# Matching a nanobody to an acidic strand and a mixed helix

A protein surface that mixes acidic, greasy and polar groups sets a binder several tasks at once. Carboxylates want positive charge or hydrogen-bond partners, hydrophobic side chains want to be covered, and neither should be bought at the other's expense. The target here is an antibiotic biosynthesis monooxygenase from Roseobacteraceae, whose sequence may be one domain of the protein. The binder is a nanobody, a single antibody domain that makes contact mainly through its loops.

Target: MAVLVIAELKTAYERRDTLLEFVQTLAAHSRAEPGCLSYRPMLDVDQAGTIVIVEKWQSAAALEAHGQTAHMADFKAELGGVEVSIETFDIANPS

Starting nanobody: QVQLVESGGGLVQAGGSLRLSCAASRRILSNYAVAWFRQAPGKEREFVAKIGSFSGRTTYGDSVKGRFTISRDNAEYLVYLQMDSLKPEDTAVYYCAAGIFAAVSTTPEEYDYWGQGTQVTVSS

Co-folded model of the target and the binder:
């Protein structure tokens, strides 16, 4: 079972570009992880200050390992004042 | 500060059942995954089960899979842990927990909010 992750990061618009730099660094490292099928940061066109990350992981184990990486720890340290929402969904593994 | 409050613990014979409840604020249940952990004396906290806020996606620890069921009641702001086929090794303090990264983690250090715990004792 692959796992779809939808994360929303909401901050004041004035801080959005700084947060985006951290998100881009996180995405580059995450794409190199075993089991990362995609890692796509996006800007919400209607909600200034909102960044959405859509992730696909080959397995729940790959997602759990992702949560233990140094680049996730570094990113989490930068989330002061950021509202975070995370949902996960089981999806069929792409062939 | 947001609080989580567990209830429903007690003494039960092996093979019996218990249902634990976790009362949490509307904000927690709307925004974060909620999990149960347990800790036996002298042991590390062990992940038991978690449930996603919107998706309702459930994850179970290997030792409880097939015997325990996590569920949520959004109208009452409760998360339940139904524990069936209880064994003496299930004896522990059970904690309800939640956190920003709970949806993607079973590691206790990733959980920001914790209840005070409820004792479950399974006698042989």
């Amino acid at each position: 079972m692959a796992v779809l992750v939808i994360a929303e990061l909401k901050t004041a618009y004035e801080r959005r570009d700084t947060l985006l730099e951290f998100v881009q660094t996180l995405a580059a490292h995450s794409r190199a992880e075993p089991g990362c099928l995609s890692y796509r940061p996006m800007l919400d066109v209607d909600q200034a200050g909102t960044i959405v990350i859509v992730e696909k992981w080959q397995s729940a184990a790959a997602l759990e390992a992702h949560g233990q990486t140094a680049h996730m720890a570094d990113f989490k340290a930068e989330l002061g004042g950021v509202e975070v929402s995370i949902e996960t969904f089981d999806i069929a593994n792409p062939s | 500060q947001v609080q989580l409050v567990e209830s429903g613990g007690g003494l039960v014979q092996a093979g019996g059942s218990l249902r634990l409840s976790c009362a949490a604020s509307r904000r927690i249940l709307s925004n974060y995954a909620v999990a149960w952990f347990r800790q036996a004396p002298g042991k590390e906290r062990e992940f038991v089960a978690k449930i996603g806020s919107f998706s309702g996606r459930t994850t179970y620890g290997d030792s409880v899979k097939g015997r325990f069921t996590i569920s949520r009641d959004n109208a009452e702001y409760l998360v339940y842990l139904q524990m069936d086929s209880l064994k003496p090794e299930d004896t522990a303090v059970y904690y309800c927990a939640a956190g920003i990264f709970a949806a993607v983690s079973t590691t206790p250090e990733e959980y920001d909010y914790w209840g005070q715990g409820t004792q479950v004792t399974v006698s042989s």

Residues are numbered sequentially along each chain, not by an antibody scheme. The target site has two faces. One is a strand where Glu83, Glu87 and Asp90 supply negative charge among Val84, Ile86, Thr88 and Phe89. The other is helical, with Leu63 and Met72 offering hydrophobic surface near Glu64, His66, Gln68 and Lys76.

In the starting model, the nanobody's CDR2 loop lies along the strand: Ser53, Phe54 and Ser55 meet Glu87, while Arg57 pairs with Asp90. The CDR3 loop covers the helix and the strand's hydrophobic residues. The structures and the binding effects described below are plausible, but all of them are computed and none has been measured.

Each step changes the parent, meaning the best design so far.

## Step 1: Ser105 to Tyr

Ser105 sits in the binder's CDR3 and makes only light contact with the target's Glu64 and Gln68. The substitution puts a large aromatic side chain there. The modelled interface deteriorates, so the starting design remains the parent. Tyr105 does gain a hydrogen bond to the backbone of target Gly67, but binder Thr106 loses its backbone bond to Glu64 and Thr107 its bond to Gln68. The ring's bulk probably disturbs its neighbours.

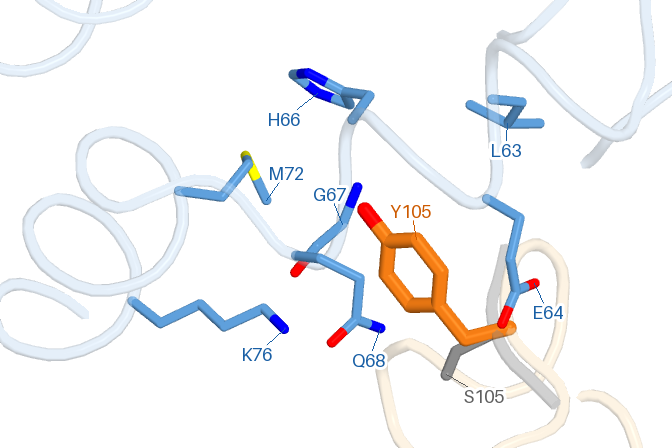
Close-up of Ser105 to Tyr, with the old side chain in gray, the new one in orange and target residues including Glu64, Gly67 and Gln68 in blue. Throughout, dashed lines are the polar contacts of just the one model drawn; the discussion ignores those that don't recur across predictions.

## Step 2: Val104 to Met

Val104, also in CDR3, touches Leu63 on the target's helix and Ile86 on its strand. Methionine is also hydrophobic, but longer and more flexible. This time the modelled interface improves, and Met104 enters the parent. The new side chain keeps Leu63 and reaches His66, though contact with Ile86 is no longer seen. Greater hydrophobic reach is a likely reason.

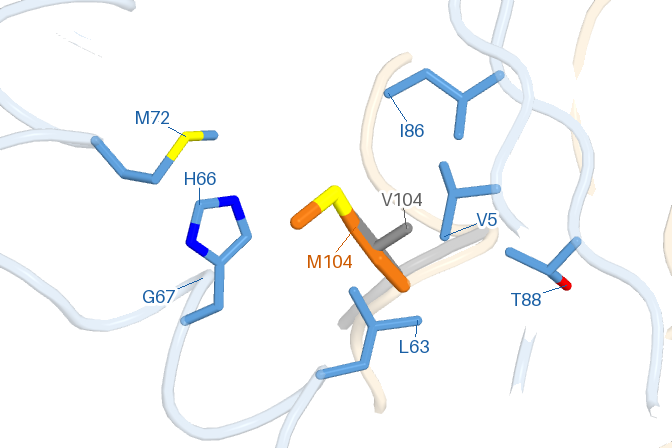
Close-up of Val104 to Met, with target residues including Leu63, His66 and Ile86.

## Step 3: Gly52 to Trp with Ile100 to Met

Gly52, in CDR2, has no lasting contact with the target, whereas Ile100 in CDR3 rests against target Val84. The paired substitution adds a large aromatic group at one site and a flexible hydrophobic chain at the other. A large predicted loss follows, and the parent stands. The model settles on no reliable placement for this variant, so there are no contacts from which to explain the result.

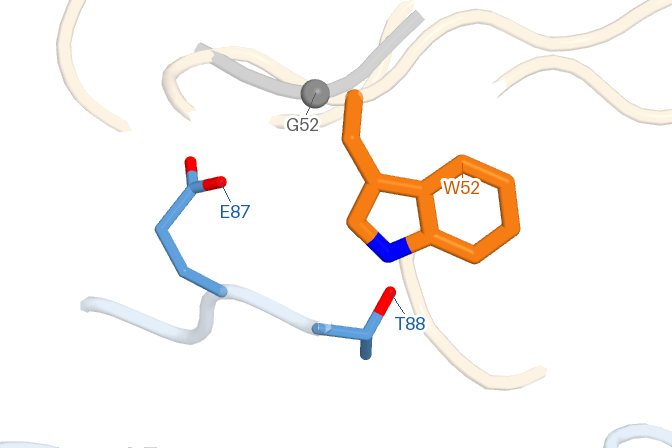
Close-up of Gly52 to Trp, with target residues Glu87 and Thr88.

## Step 4: Phe54 to Lys with Glu110 to Leu

Phe54 in CDR2 bonds to target Glu87 through its backbone and lies against Glu87 and Phe89. Glu110 in CDR3 forms a salt bridge with target Lys76. One substitution brings in positive charge, and the other removes negative charge.

The pair earns a predicted gain and becomes the new parent. Lys54 keeps the backbone bond to Glu87 and adds a side-chain bond to target Ser85, while Leu110 touches Gly67. Binder Asp112 now forms a salt bridge with Lys76, and Met104 reaches Met72, though Arg57 loses its contact with Val3. A positive side chain plausibly suits the surroundings of Glu87, but the two substitutions' shares cannot be separated.

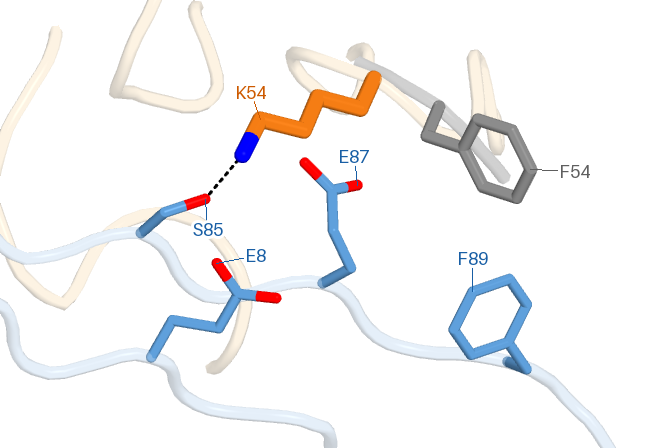
Close-up of Phe54 to Lys, with target residues including Ser85, Glu87 and Phe89.

## Step 5: Tyr32 to Arg with Ile100 to Trp

Tyr32, in CDR1, only grazes target Val84, the same residue that Ile100 covers from CDR3. Here arginine replaces the first and tryptophan the second. The modelled interface deteriorates, leaving the parent unchanged. Trp100 itself looks well occupied: it contacts target Glu83 and Val84 and hydrogen-bonds to the backbone of Val84. Arg32, however, finds no stable partner, and Met104 loses Met72. The larger side chains may fit at a cost to their surroundings.

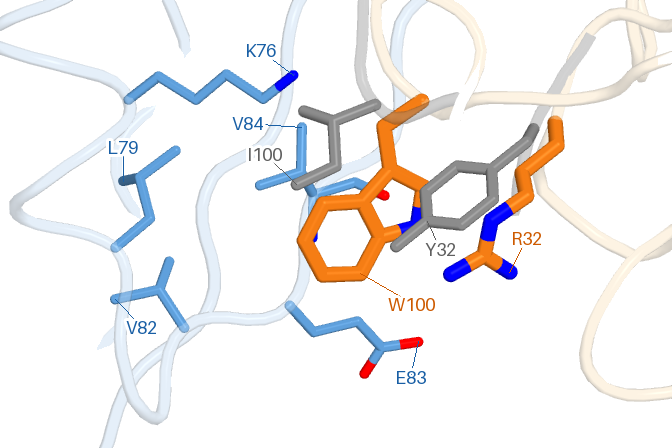
Close-up of Tyr32 to Arg and Ile100 to Trp, with target residues including Glu83 and Val84.

## Step 6: Arg57 to Thr with Met104 to Arg

Arg57 in CDR2 forms a salt bridge with target Asp90, hydrogen-bonds to Thr88 and also touches Phe89. Met104 in CDR3 covers target Leu63, Met72 and Ile86. The pair removes a positive charge from the first site and places one in the second. The predicted loss is large, and the parent is retained. No trustworthy arrangement emerges, so the reason must be inferred: Asp90 loses its charge partner, while a charged group faces hydrophobic surface.

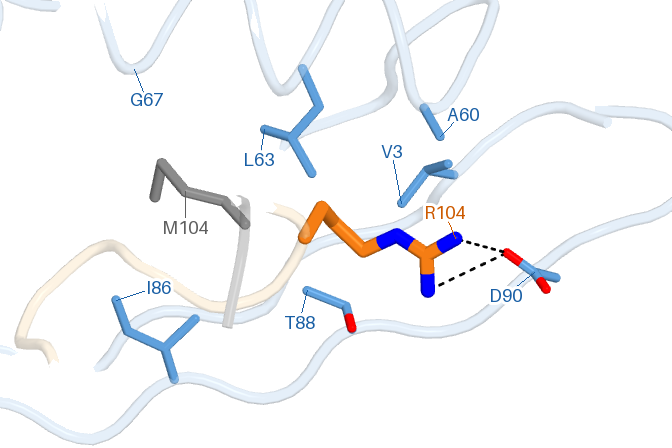
Close-up of Met104 to Arg, with target residues including Leu63, Gly67 and Ile86.

## Step 7: Gly52 to Trp with Ile100 to Met, on the newer parent

The pair from step 3 returns, now in a parent that carries Lys54 and Leu110. Gly52 just brushes target Glu87, and Ile100 still covers Val84.

In this setting the modelled interface improves, and both substitutions are carried forward. Trp52 lies against Glu87 and Thr88 and hydrogen-bonds to Thr88. Met100 spans target Lys76, Leu79 and Val84. Nearby, Ser53 gains a backbone bond to Glu87, Arg57 bonds to the backbone of Thr88, and Thr107 touches Glu64. In exchange, Arg57 no longer lies against Thr88, and Phe101 gives up Leu79. The added aromatic and hydrophobic surface probably helps, but the reversal since step 3 suggests that its value depends on the rest of the binder.

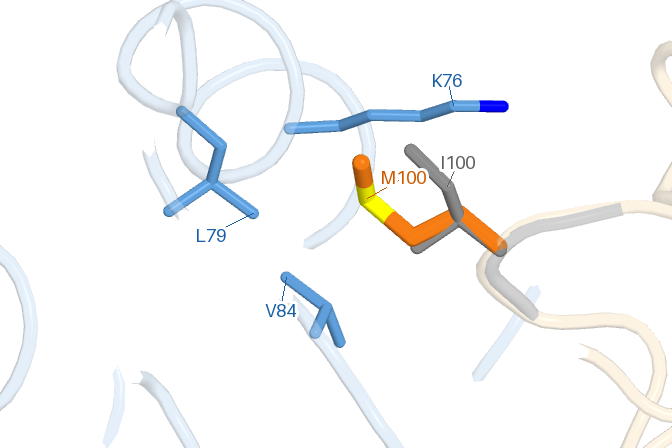
Close-up of Ile100 to Met, with target residues Lys76, Leu79 and Val84.

## Step 8: Thr106 to Ile

Thr106 in CDR3 holds target Glu64 with a hydrogen bond from its backbone. Isoleucine swaps its hydroxyl for a purely hydrophobic side chain. The prediction is essentially level, and the parent keeps threonine. Ile106 makes the same backbone bond, which likely explains why the change of side chain matters so little.

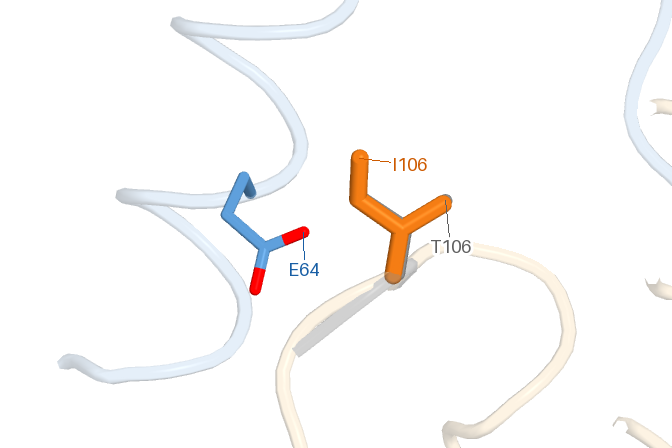
Close-up of Thr106 to Ile, with target residue Glu64.

## Step 9: Arg57 to Glu with Leu110 to Thr

Arg57 hydrogen-bonds to both the side chain and the backbone of target Thr88. Leu110, in CDR3, touches Gly67 and Gln68 on the target's helix. The first substitution reverses a charge, and the second shortens a hydrophobic side chain and makes it polar. The modelled interface deteriorates sharply, and the parent is kept. With no dependable pose to inspect, the safest inference is electrostatic: glutamate would bring negative charge towards a strand that already carries Asp90.

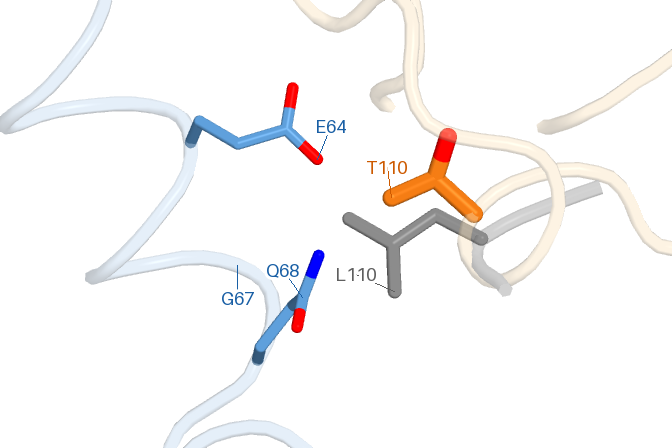
Close-up of Leu110 to Thr, with the variant laid onto the earlier design's pose and target residues Glu64, Gly67 and Gln68.

## Step 10: Tyr32 to Ser with Trp52 to Pro

Tyr32 still grazes Val84, while Trp52 touches target Glu87 and Thr88 and hydrogen-bonds to Thr88. Serine and proline are both much smaller. The result is a predicted loss, and the parent survives. Neither new residue keeps a stable target contact. Ser53 also loses its backbone and side-chain bonds to Glu87, and Lys54 its backbone bond there. Proline's rigidity may reshape CDR2, though the pairing leaves the cause open.

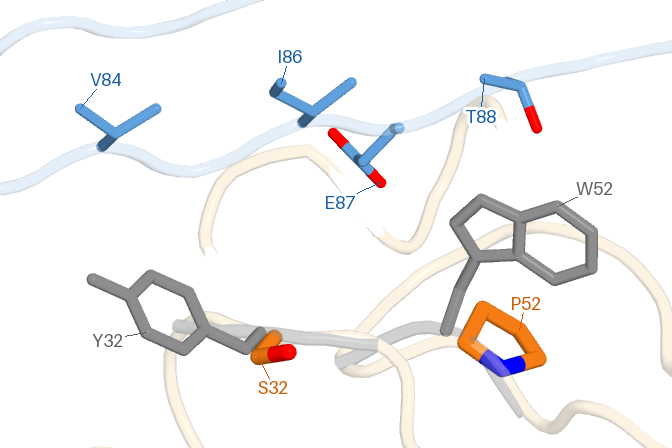
Close-up of Tyr32 to Ser and Trp52 to Pro, with target residues Val84, Ile86, Glu87 and Thr88.

## Step 11: Asn31 to Trp with Ser55 to Ala

Asn31 in CDR1 hydrogen-bonds to target Glu83 and rests against it. Ser55 in CDR2 bonds to Glu87 through both backbone and side chain, and touches Phe89. Tryptophan brings bulk to the first site, while alanine removes the hydroxyl from the second. A large predicted loss results, so the parent does not change. The variant has no reliable pose, but alanine cannot replace serine's side-chain hydrogen bond, which may contribute.

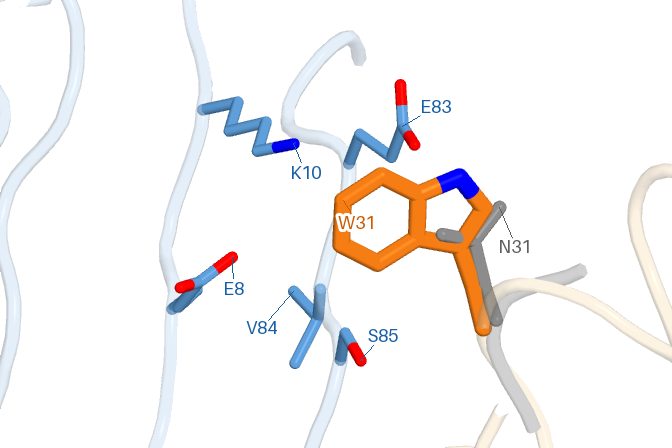
Close-up of Asn31 to Trp, with the variant laid onto the earlier design's pose and target residues including Glu83 and Val84.

## Step 12: Ser53 to Leu with Arg57 to Val

Both sites are in CDR2. Ser53 bonds to target Glu87 through its backbone and its side chain, and Arg57 bonds to the side chain and backbone of Thr88. Leucine and valine are hydrophobic. The modelled interface becomes much worse, and the parent holds its place. Again no firm pose is available. A plausible reason is that neither new side chain can form hydrogen bonds beside this polar, acidic stretch.

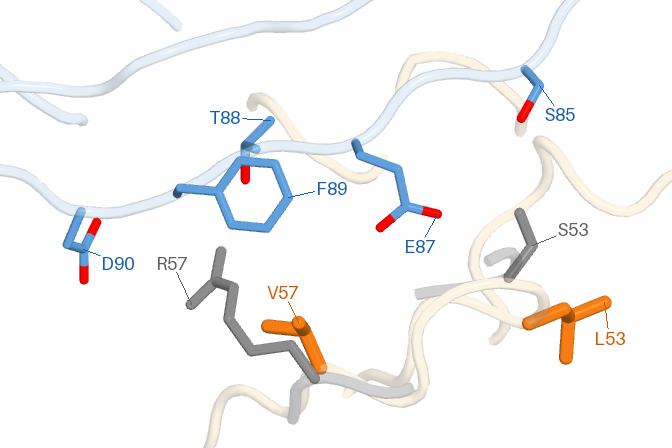
Close-up of Ser53 to Leu and Arg57 to Val, with the variant laid onto the earlier design's pose and target residues including Glu87, Thr88 and Asp90.

## Step 13: Ser105 to Gly with Thr106 to Ile

Ser105 now hydrogen-bonds to target Glu64, and Thr106 bonds to the same residue through its backbone. Glycine removes the first side chain altogether, and isoleucine returns at the second site.

The pair brings a predicted gain and forms the new parent. Gly105 only skims Glu64, while Ile106 preserves the backbone bond. Met104 regains His66. Thr107 exchanges its side-chain bonds to Glu64 and Gln68 for a backbone bond to Glu64 and contact with Gln68, and Trp52 no longer lies against Thr88. Isoleucine alone made no difference in step 8, on the same parent, so the gain points to glycine or to the combination. Glycine's flexibility may let the loop settle better.

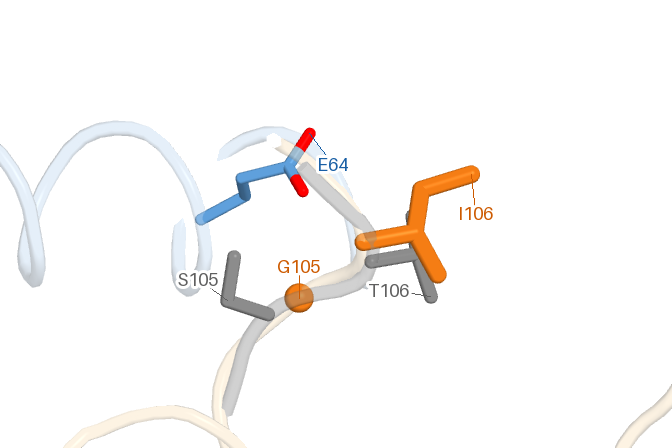
Close-up of Ser105 to Gly and Thr106 to Ile, with target residue Glu64.

## Step 14: Thr107 to Asp

Thr107 in CDR3 bonds to target Glu64 through its backbone and touches Glu64 and Gln68. Aspartate is similar in size but negatively charged. The predicted binding hardly moves, and threonine stays in the parent. Asp107 retains the earlier contacts and adds a side-chain hydrogen bond to Gln68. Any benefit may be offset by placing one acid near another, Glu64.

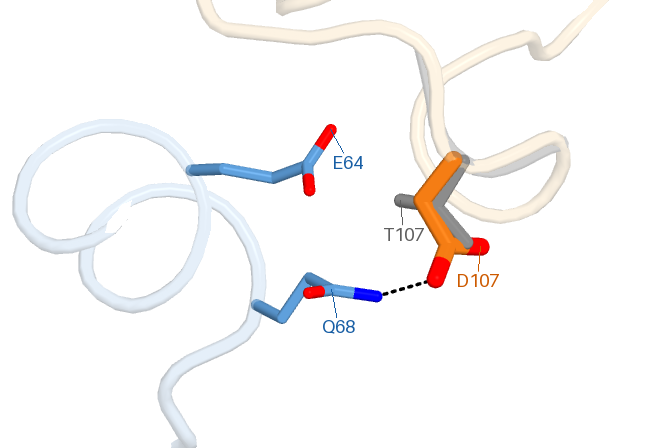
Close-up of Thr107 to Asp, with target residues Glu64 and Gln68.

## Step 15: Arg57 to Asp with Gly105 to Leu

Arg57 hydrogen-bonds to the side chain and backbone of target Thr88 and forms a salt bridge with Asp90. Gly105 barely meets Glu64. The substitutions introduce an acid and a bulky hydrophobic group, respectively. The predicted loss is large, and the parent is untouched. There is no credible pose to examine, but replacing Asp90's positive partner with another acid would be expected to cause repulsion.

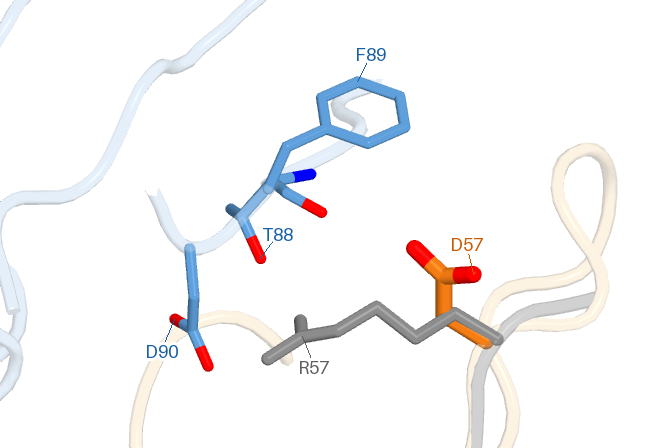
Close-up of Arg57 to Asp, with the variant laid onto the earlier design's pose and target residues Thr88, Phe89 and Asp90.

## Step 16: Asn31 to Asp with Ser53 to Gly

Asn31 hydrogen-bonds to target Glu83, and Ser53 bonds to Glu87 through backbone and side chain. Aspartate adds a negative charge, while glycine removes a side chain. The modelled interface deteriorates greatly, so neither substitution is adopted. Asp31 lies close to the like-charged Glu83, and Gly53 has only slight contact with Ile86 and Glu87. Trp52 no longer touches Glu87, and Ser55 loses its backbone bond there; Phe101's renewed contact with Leu79 does not compensate. Charge repulsion at Glu83 is one likely contributor.

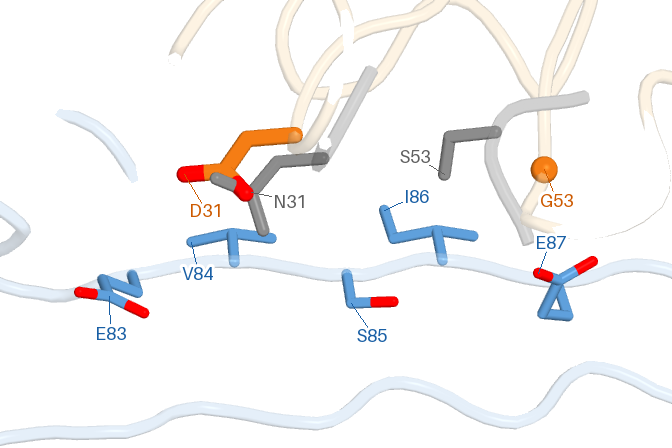
Close-up of Asn31 to Asp and Ser53 to Gly, with target residues including Glu83, Ile86 and Glu87.

## Step 17: Ser55 to Ala with Met104 to Thr

Ser55 bonds to target Glu87 through backbone and side chain. Met104 covers Leu63, His66, Met72 and Ile86, bridging helix and strand. Alanine and threonine are both smaller than an ideal mimic of what they replace. The outcome is a large predicted loss, and the parent remains. Without a reliable pose, the inference rests on chemistry: a hydrogen-bonding group disappears at one site and hydrophobic reach at the other.

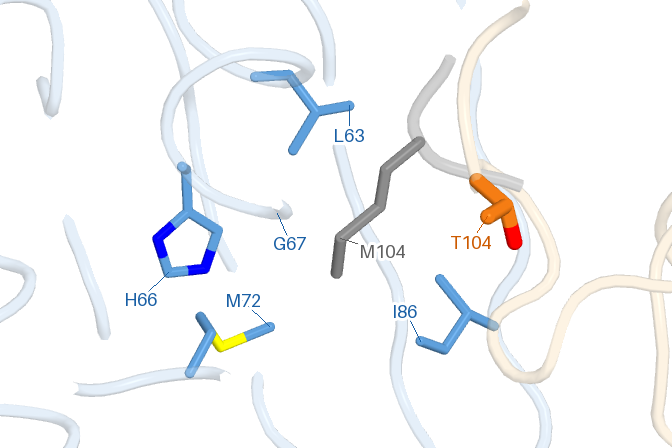
Close-up of Met104 to Thr, with the variant laid onto the earlier design's pose and target residues including Leu63, His66, Met72 and Ile86.

## Step 18: Ser53 to Ile with Ser55 to Arg

Both serines bond to target Glu87 through backbone and side chain. Isoleucine offers only hydrophobic surface, whereas arginine offers a positive charge to an acidic residue. Even so, the modelled interface deteriorates severely, and the parent keeps both serines. Arg55 does form a salt bridge with Glu87, and Thr107 gains a side-chain bond to Glu64. Ile53 makes no stable contact, however, while Trp52 loses Glu87 and Thr88, and Lys54 its backbone bond to Glu87. The larger side chains probably disrupt the loop's close fit.

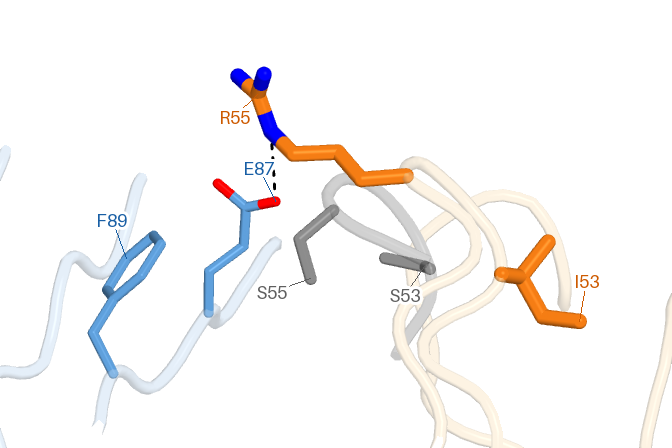
Close-up of Ser53 to Ile and Ser55 to Arg, with target residues Glu87 and Phe89.

## Step 19: Ser55 to Ala

This substitution tests Ser55 alone, with its backbone and side-chain bonds to target Glu87 at stake. Alanine differs mainly by lacking the hydroxyl. The predicted loss is again large, and serine is retained. Ala55 has no stable target contact. Asn31 loses its bond to Glu83, Trp52 its bond to Thr88, and Ser53 its backbone bond to Glu87, while Phe101 regains Leu79. The missing hydroxyl probably weakens an anchor on which neighbouring contacts depend.

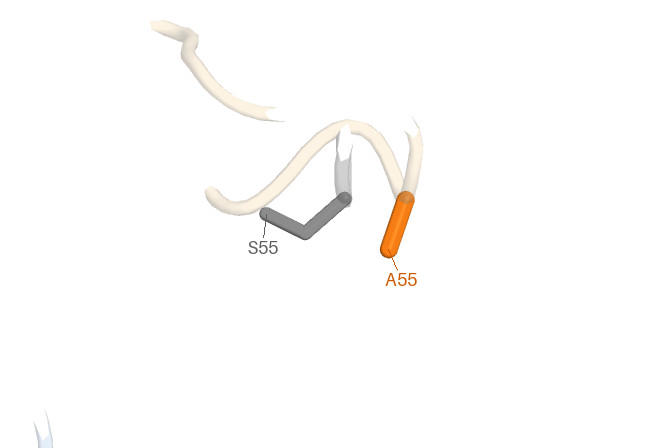
Close-up of Ser55 to Ala, with the old binder laid onto the new pose and no target residue close enough to be drawn.

## The resulting design

The best design is the parent formed in step 13. It combines Trp52, Lys54, Met100, Met104, Gly105, Ile106 and Leu110, and its predicted improvement over the starting nanobody is large.

Final nanobody: QVQLVESGGGLVQAGGSLRLSCAASRRILSNYAVAWFRQAPGKEREFVAKIWSKSGRTTYGDSVKGRFTISRDNAEYLVYLQMDSLKPEDTAVYYCAAGMFAAMGITPELYDYWGQGTQVTVSS

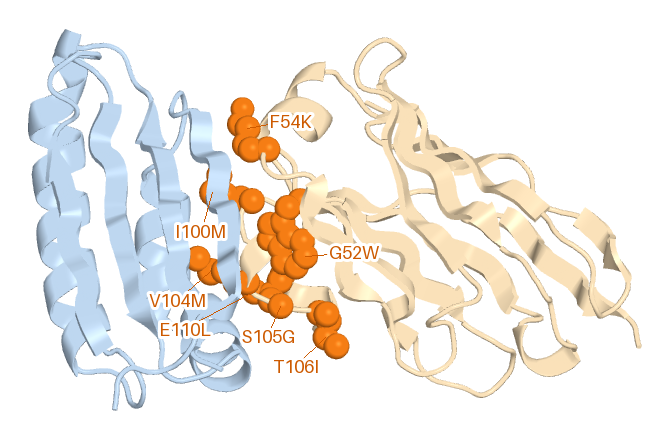
The whole final complex, with the target in pale blue, the binder in pale orange and the side chains that differ from the start as orange spheres.

## What this target wants from a binder

Along the acidic strand, the predictions favor small hydrogen-bonding residues and well-placed positive charge. Ser55 has the clearest support, since alanine alone causes a large predicted loss. Ser53 also appears important, but leucine, glycine and isoleucine were each tried there only alongside another substitution. The same caution applies to Arg57, where threonine, glutamate, valine and aspartate all appeared in pairs that fared far worse. Its positive charge suits Asp90, and its side chain can also bond to Thr88. Asn31 suits Glu83, while Lys54 belongs to a favorable pair and suits the surroundings of Glu87.

Across the helix and the strand's hydrophobic residues, the predictions favor flexible, greasy side chains. Met104 is the best supported, because it improved the model on its own. Met100 and Trp52 helped together, but only in the later parent, and Leu110 gained its place alongside Lys54. Position 105 seems to need a small residue: tyrosine alone was worse, and the pair containing leucine much worse, while glycine took part in a gain. Positions 106 and 107 tolerate the single changes tested, probably because their backbones can still bond to Glu64.

What to avoid follows from the same patterns: acids facing Glu83 or Asp90, hydrophobic replacements for the CDR2 serines, and bulk at position 105. A new contact is not enough by itself, either. Tyr105, Trp100 and Arg55 each gained one in a model that became worse overall. The predictions favor substitutions that add contacts while leaving the neighbouring ones in place.